The starting design is a nanobody (VHH) modelled against a largely helical surface of the S23 ribosomal protein.

Target sequence: MADVIRNYRDLKVWQAAMALAEAVYKASDSFPNSEIYGLTSQMRRASVSIASNIAEGFGRDSNGVFVQFLRVAQGSLKELETQILLACRVGVCPTENETELLRRCEEIGKMLRSLIRAVQAKQSSE

Starting nanobody: EVQLVESGGGLVQPGRSLTLSCAASGFDFEDYYMGWYRQAPGKQRELVAAIFDGTIDYADSVKGRFTISRDNAKNSIYLQMNSLRPEDTALYYCAKFVWLAINSRTEVLNTYWGQGTQVTVSS

Here is the predicted structure of the unmutated complex.
Amino acid sequence: MADVIRNYRDLKVWQAAMALAEAVYKASDSFPNSEIYGLTSQMRRASVSIASNIAEGFGRDSNGVFVQFLRVAQGSLKELETQILLACRVGVCPTENETELLRRCEEIGKMLRSLIRAVQAKQSSE
Amino acid sequence: EVQLVESGGGLVQPGRSLTLSCAASGFDFEDYYMGWYRQAPGKQRELVAAIFDGTIDYADSVKGRFTISRDNAKNSIYLQMNSLRPEDTALYYCAKFVWLAINSRTEVLNTYWGQGTQVTVSS
Repeated sequence: MADVIRNYRDLKVWQAAMALAEAVYKASDSFPNSEIYGLTSQMRRASVSIASNIAEGFGRDSNGVFVQFLRVAQGSLKELETQILLACRVGVCPTENETELLRRCEEIGKMLRSLIRAVQAKQSSE
Repeated sequence: EVQLVESGGGLVQPGRSLTLSCAASGFDFEDYYMGWYRQAPGKQRELVAAIFDGTIDYADSVKGRFTISRDNAKNSIYLQMNSLRPEDTALYYCAKFVWLAINSRTEVLNTYWGQGTQVTVSS
């Protein structure tokens, strides 16, 4: 009972999304200046969007709305995965950074899928 | 249909070891926390160990004695129980769940249970 969730910052998936965003900022800090308005900007924006949509959906206090925002977060996650893969293909992102970023993306993907299913199950039983 | 089938329970003497197994089916196994809960007579069911994507959590009462492991290829989890004590006597349940909060072992969603396997530690 002392462990009731009070806000989105207590969510495991939000914490993981924030950590991914930090890792993206750190990894992209070494990208060439020619990418400032390209992959650097796009990847950072996608990574921030994941955490932001989780937080916004949680704050709406509706299971249906929460699922909608979680699905937007899923979309941003896939966008970021594509950008990470492309960054490695074009020589902008080192292989070791790609591996770590994709691992974090996979973790969040699993959490989002199971959370959406769990929230939908609660919504159906109402 | 979610199915969780526990096995490996039995009667053992204090200080001995047992390995519990759980075979899972009917869901995307890798997406979920998997864990072992136990319920002793007259007590509430409690989390013993949980595992997700390389992250493991143990109840304080079993740390150093129990080891959870996961084989995604076989859709299975295991609990190696060493140095068993009479207070470990309980019905042990395999569970799948979504662990929602960083600071709570009780804030879980979508929990499914097996039928349980009895572990009895007695001289």

Numbering is sequential along each chain, and residues belong to the binder unless labelled as the target's. Acidic side chains in CDR1 and CDR2 form salt bridges with target Lys110, Arg113 and Arg117. CDR3 covers target Ile5, Leu11, Leu115 and Ala118, and makes backbone hydrogen bonds with target Asp10 and Lys12.

All structures and effects on binding described here come from computation, not experiment. Each mutant derives from the best design so far, the parent sequence, and is compared with it.

## Mutant 1

Combining p.Glu30Val with p.Leu109Tyr scores far below the parent sequence. In the parent, Glu30 pairs with target Lys110 and Leu109 rests on target Ala118. The mutant cannot be placed reliably, so the lost charge is only a possible cause.

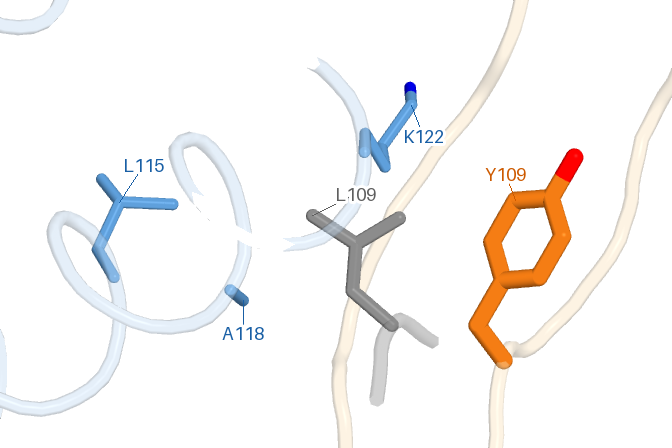
Mutation p.Leu109Tyr is overlaid on the parent's pose (old side chain gray, new orange), with target Leu115, Ala118 and Lys122 in blue. These views use one predicted model apiece and draw its polar contacts as dashes; some don't hold up in repeat predictions, and the text doesn't count them.

## Mutant 2

With p.Asp28Glu, p.Tyr33Glu and p.Glu107Tyr, the modelled interface deteriorates sharply. The original residues meet target Arg117, Lys12 and Ile5, respectively. No dependable arrangement emerges to show which replacement is responsible.

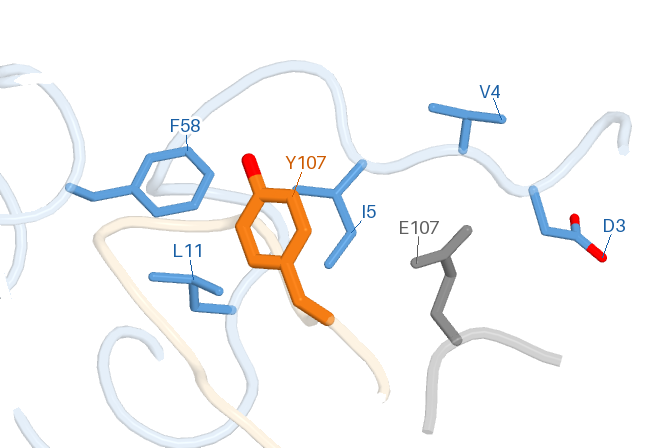
Binder mutation p.Glu107Tyr is overlaid on the parent's pose near target Val4, Ile5 and Leu11.

## Mutant 3

The set p.Asp28Ser, p.Val98Tyr and p.Asn110Pro is predicted to be severely damaging. Asp28 normally pairs with target Arg117, Val98 nestles against target Ser114, Leu115 and Ala118, and Asn110 touches that same alanine. The new geometry is uncertain, but charge loss, crowding by tyrosine or proline's backbone restriction could each contribute.

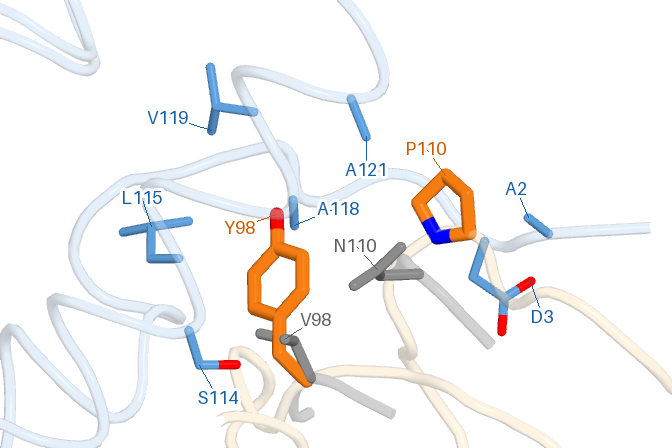
Mutations p.Val98Tyr and p.Asn110Pro appear with target Ser114, Leu115 and Ala118.

## Mutant 4

After p.Ala101Glu and p.Leu109Gly, predicted affinity falls steeply, and no clear binding mode remains. Ala101 and Leu109 make nonpolar contacts with target Ile5 and Ala118, which a carboxylate and a glycine probably replace poorly.

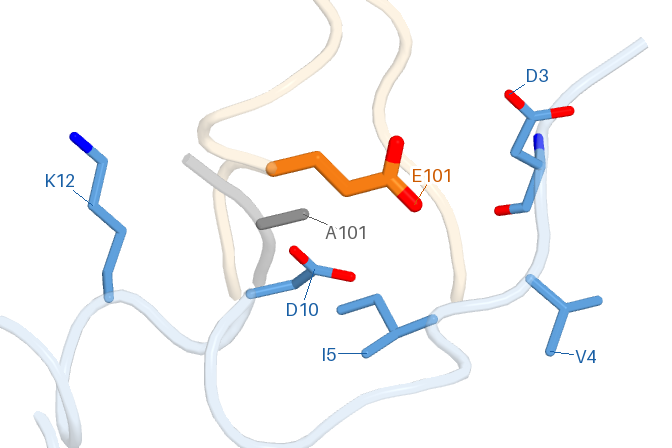
Mutation p.Ala101Glu is shown with target Ile5, Asp10 and Lys12.

## Mutant 5

The pair p.Phe52Tyr and p.Ser104Thr scores far below the parent sequence. Phe52 lies against target Lys110 and Met111, whereas Ser104 only grazes target Asp3. An added hydroxyl may fit badly at position 52, although the mutant's placement is unresolved and neither mutation is tested alone.

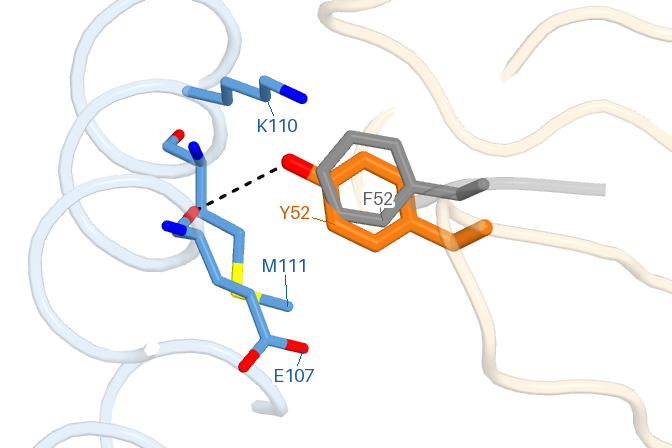
Mutation p.Phe52Tyr appears with target Glu107, Lys110 and Met111.

## Mutant 6

Introducing p.Ala101Leu and p.Glu107Leu makes the modelled interface deteriorate greatly. Both original residues touch target Ile5. The leucines yield no trustworthy complex, suggesting that extra hydrophobic bulk does not necessarily suit this nonpolar contact.

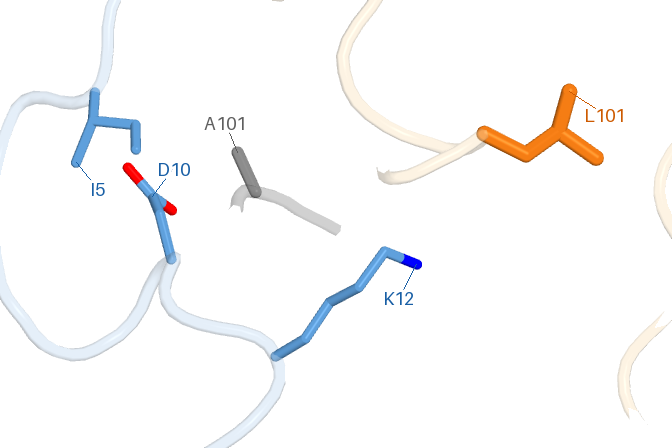
Mutation p.Ala101Leu is superimposed on the parent's pose beside target Ile5, Asp10 and Lys12.

## Mutant 7

Together, p.Asp31Ala and p.Leu109Tyr are predicted to be highly damaging. Asp31 bridges target Arg113 and Arg117, while Leu109 contacts target Ala118. The new contacts cannot be assigned, but removing the carboxylate shared by these arginines is a plausible cost.

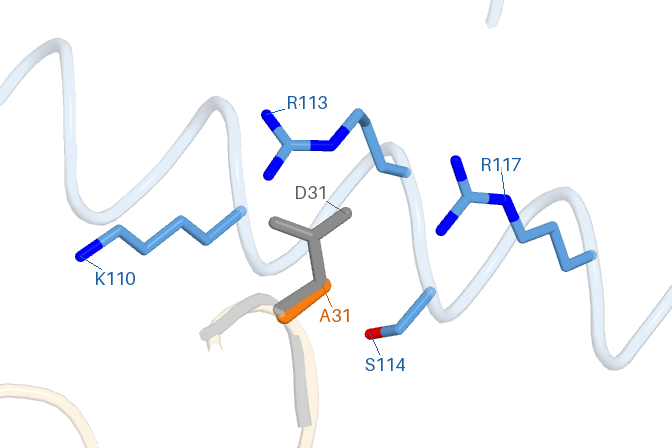
Mutation p.Asp31Ala is shown with target Arg113, Ser114 and Arg117.

## Mutant 8

With p.Asp53His, p.Trp99Tyr and p.Arg105Leu, predicted affinity falls sharply. In the parent, Asp53 pairs with target Lys110, Trp99 leans on target Lys12 and Arg105 brushes target Asp3. The mutant has no well-defined orientation, and these contacts do not single out a cause.

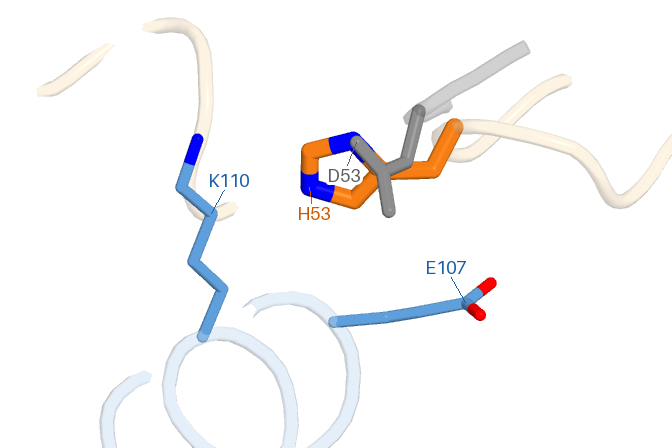
Mutation p.Asp53His appears beside target Glu107 and Lys110.

## Mutant 9

The combination p.Phe52Leu, p.Arg105Glu and p.Leu109Ala scores far below the parent sequence and cannot be positioned with confidence. Smaller side chains may leave gaps at target Met111 and Ala118, and Glu105 may repel target Asp3.

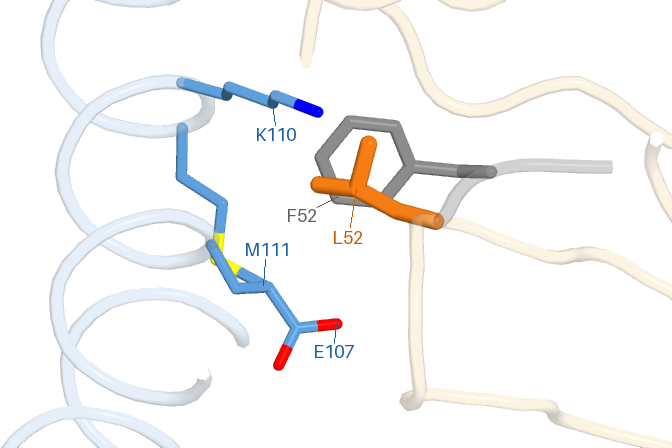
Mutation p.Phe52Leu is shown with target Glu107, Lys110 and Met111.

## Mutant 10

Under p.Tyr33Arg and p.Ser104Met, the modelled interface deteriorates severely. Tyr33 lies along target Lys12, and Ser104 is peripheral. Arginine would bring like charges together, a possible explanation that the unreliable structure cannot confirm.

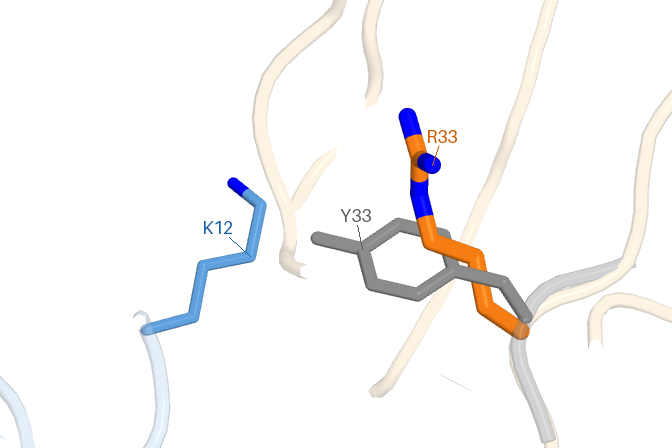
Mutation p.Tyr33Arg is overlaid on the parent's pose next to target Lys12.

## Mutant 11

With p.Thr55Asn and p.Ile102Glu, predicted affinity rises. Thr55 has no consistent partner, whereas Asn55 hydrogen-bonds to target Glu107, an amide being a suitable donor for a carboxylate. Ile102 contacts target Lys12 and Gln15 and bonds to the backbone of target Asp10, while Glu102 only skims target Asp10 and Lys12. The new hydrogen bond may contribute, but the two effects are not separated. Both mutations enter the parent sequence.

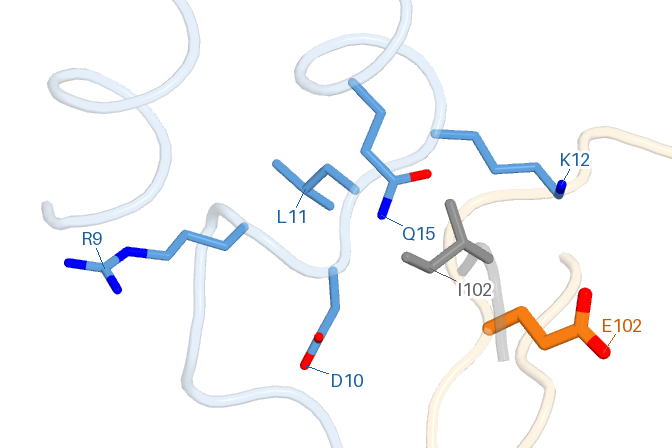
Mutation p.Ile102Glu appears with target Asp10, Lys12 and Gln15.

## Mutant 12

Adding p.Ala101Gly and p.Asn110Arg is predicted to be strongly damaging. Ala101 now contacts target Ile5 and Asp10, and Asn110 meets target Ala118. No credible complex results, perhaps because glycine loosens the loop or because arginine suits the basic target helix poorly.

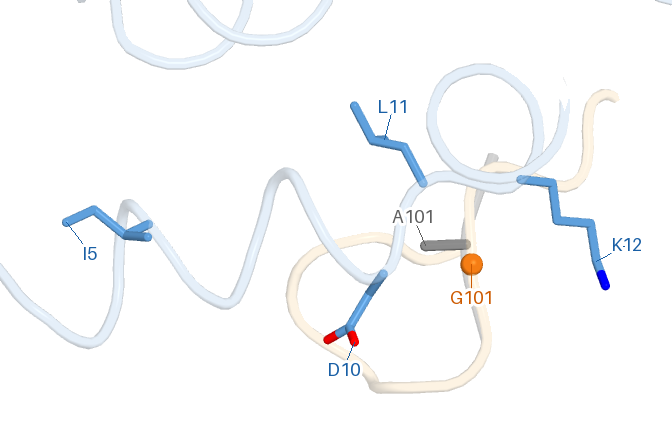
Mutation p.Ala101Gly is shown with target Ile5, Asp10 and Leu11.

## Mutant 13

The reversion p.Glu102Ile, paired with p.Asn110Tyr, scores far below the parent sequence. It replaces a light contact with target Asp10 and Lys12 and a closer one with target Ala118, leaving the placement uncertain. Because the starting design accommodates Ile102, the bulky Tyr110 is the likelier cause, though this is unproven.

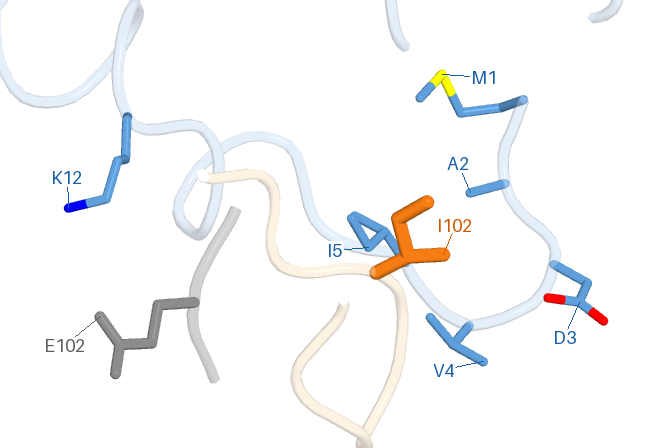
Mutation p.Glu102Ile is superimposed on the parent's pose with target Asp3, Ile5 and Lys12.

## Mutant 14

With p.Asp53Ser, p.Asn103Ser and p.Asn110Asp, the modelled interface improves. Asp53 pairs with target Lys110 but also presses against the like-charged target Glu107, while Ser53 touches both lightly. Ser103 stays against target Asp10 without the earlier hydrogen bond, and Asp110 still meets target Ala118. Reduced repulsion at position 53, or a new acid near the basic helix, may outweigh the lost bonds. All three mutations are carried forward.

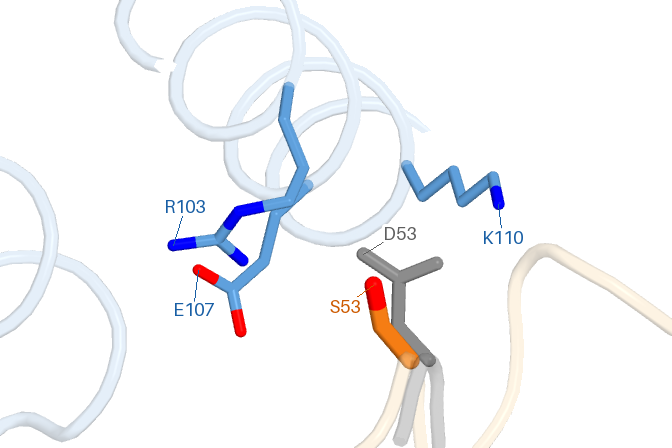
Mutation p.Asp53Ser appears with target Arg103, Glu107 and Lys110.

## Mutant 15

The pair p.Leu109Tyr and p.Thr111Val scores below the parent sequence. Leu109 contacts only target Ala118, whereas Tyr109 also reaches target Leu115 and Lys122. Position 111 has no lasting contact before or after. Elsewhere, Tyr33 gains contact with target Lys12 and Ala101 loses target Leu11. These contacts do not clearly explain the decline, and the parent is retained.

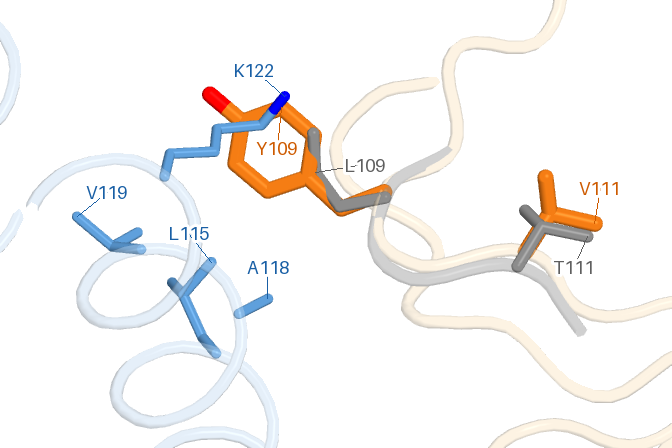
Mutations p.Leu109Tyr and p.Thr111Val are shown with target Leu115, Ala118 and Lys122.

## Mutant 16

Combining p.Val108Pro with p.Leu109Tyr is predicted to be advantageous. Tyr109 again spans target Leu115, Ala118 and Lys122, and neither valine nor proline at position 108 consistently touches the target. Leu100 and Ala101 lose contact with target Leu11, and Glu102 loses a backbone hydrogen bond to target Asp10. Mutant 15 has the same tyrosine and parent, so the difference lies in the accompanying mutations: Pro108 may shape the loop favorably, Val111 may be costly, or both. This mutant becomes the parent sequence.

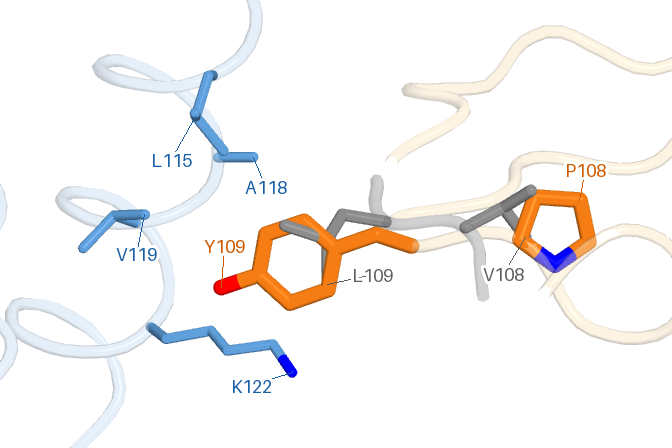
Mutations p.Val108Pro and p.Leu109Tyr appear with target Leu115, Ala118 and Lys122.

## Mutant 17

After p.Tyr32Asp, p.Ser53Lys and p.Asp110His, predicted affinity falls steeply. The parent residues rest against target Ser114, Glu107 and Ala118, respectively. Lysine could in principle pair with the glutamate, but no reliable arrangement appears, and the three effects cannot be separated.

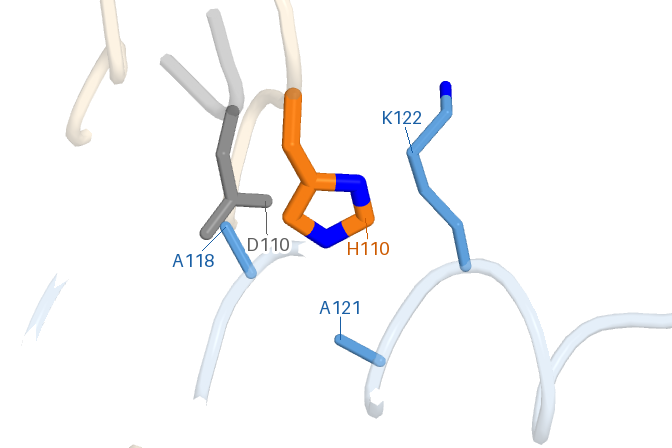
Mutation p.Asp110His is shown with target Ala118, Ala121 and Lys122.

## Mutant 18

The set p.Glu30Trp, p.Ser53Lys and p.Val98Gly scores far below the parent sequence. It removes the acid paired with target Lys110, enlarges the residue beside target Glu107 and deletes the side chain lying on target Ser114 and Leu115. Any of these could account for the poorly defined complex.

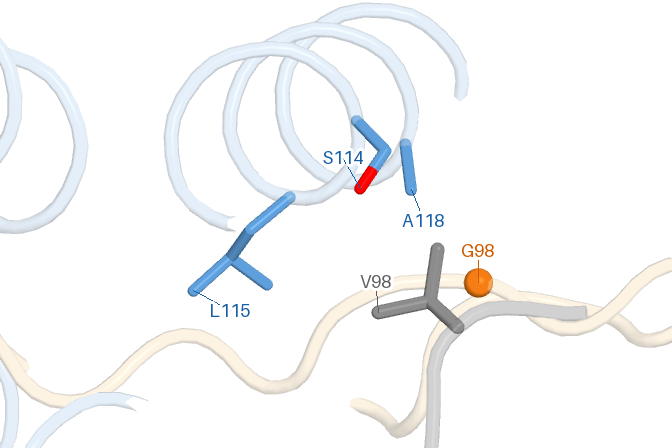
Mutation p.Val98Gly is overlaid on the parent's pose with target Ser114, Leu115 and Ala118.

## The resulting design and the target's preferences

Mutant 16 is the best design overall and scores far above the start, with a confidently predicted interface. It carries p.Asp53Ser, p.Thr55Asn, p.Ile102Glu, p.Asn103Ser, p.Val108Pro, p.Leu109Tyr and p.Asn110Asp.

Final nanobody: EVQLVESGGGLVQPGRSLTLSCAASGFDFEDYYMGWYRQAPGKQRELVAAIFSGNIDYADSVKGRFTISRDNAKNSIYLQMNSLRPEDTALYYCAKFVWLAESSRTEPYDTYWGQGTQVTVSS

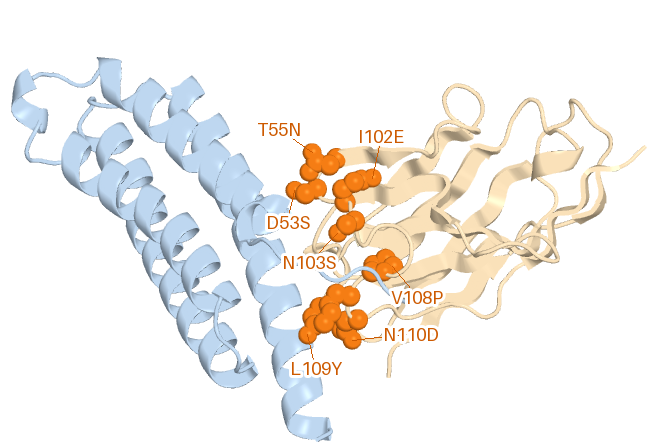
The whole final complex shows the target in pale blue and the binder in pale orange, with side chains that differ from the start as orange spheres.

Because every mutant combines mutations, preferences at single positions are inferences. The predictions favor acids at binder positions 28, 30 and 31, facing target Lys110, Arg113 and Arg117, and neutral polar residues at 53 and 55, beside target Glu107. They favor keeping aromatic Tyr32, Phe52 and Trp99 against target Ser114, Met111 and Lys12, respectively. Nonpolar Val98, Leu100 and Ala101 cover target Leu115 and Ile5, and Leu100 also bonds to the backbone of target Lys12. Tyrosine at 109 is favored only in the mutant that also has Pro108, and a compact aspartate suits position 110.

The predictions argue against combinations that strip the CDR1 acids, replace Phe52, resize Val98 or Ala101, or put lysine at 53 or a bulky residue or proline at 110.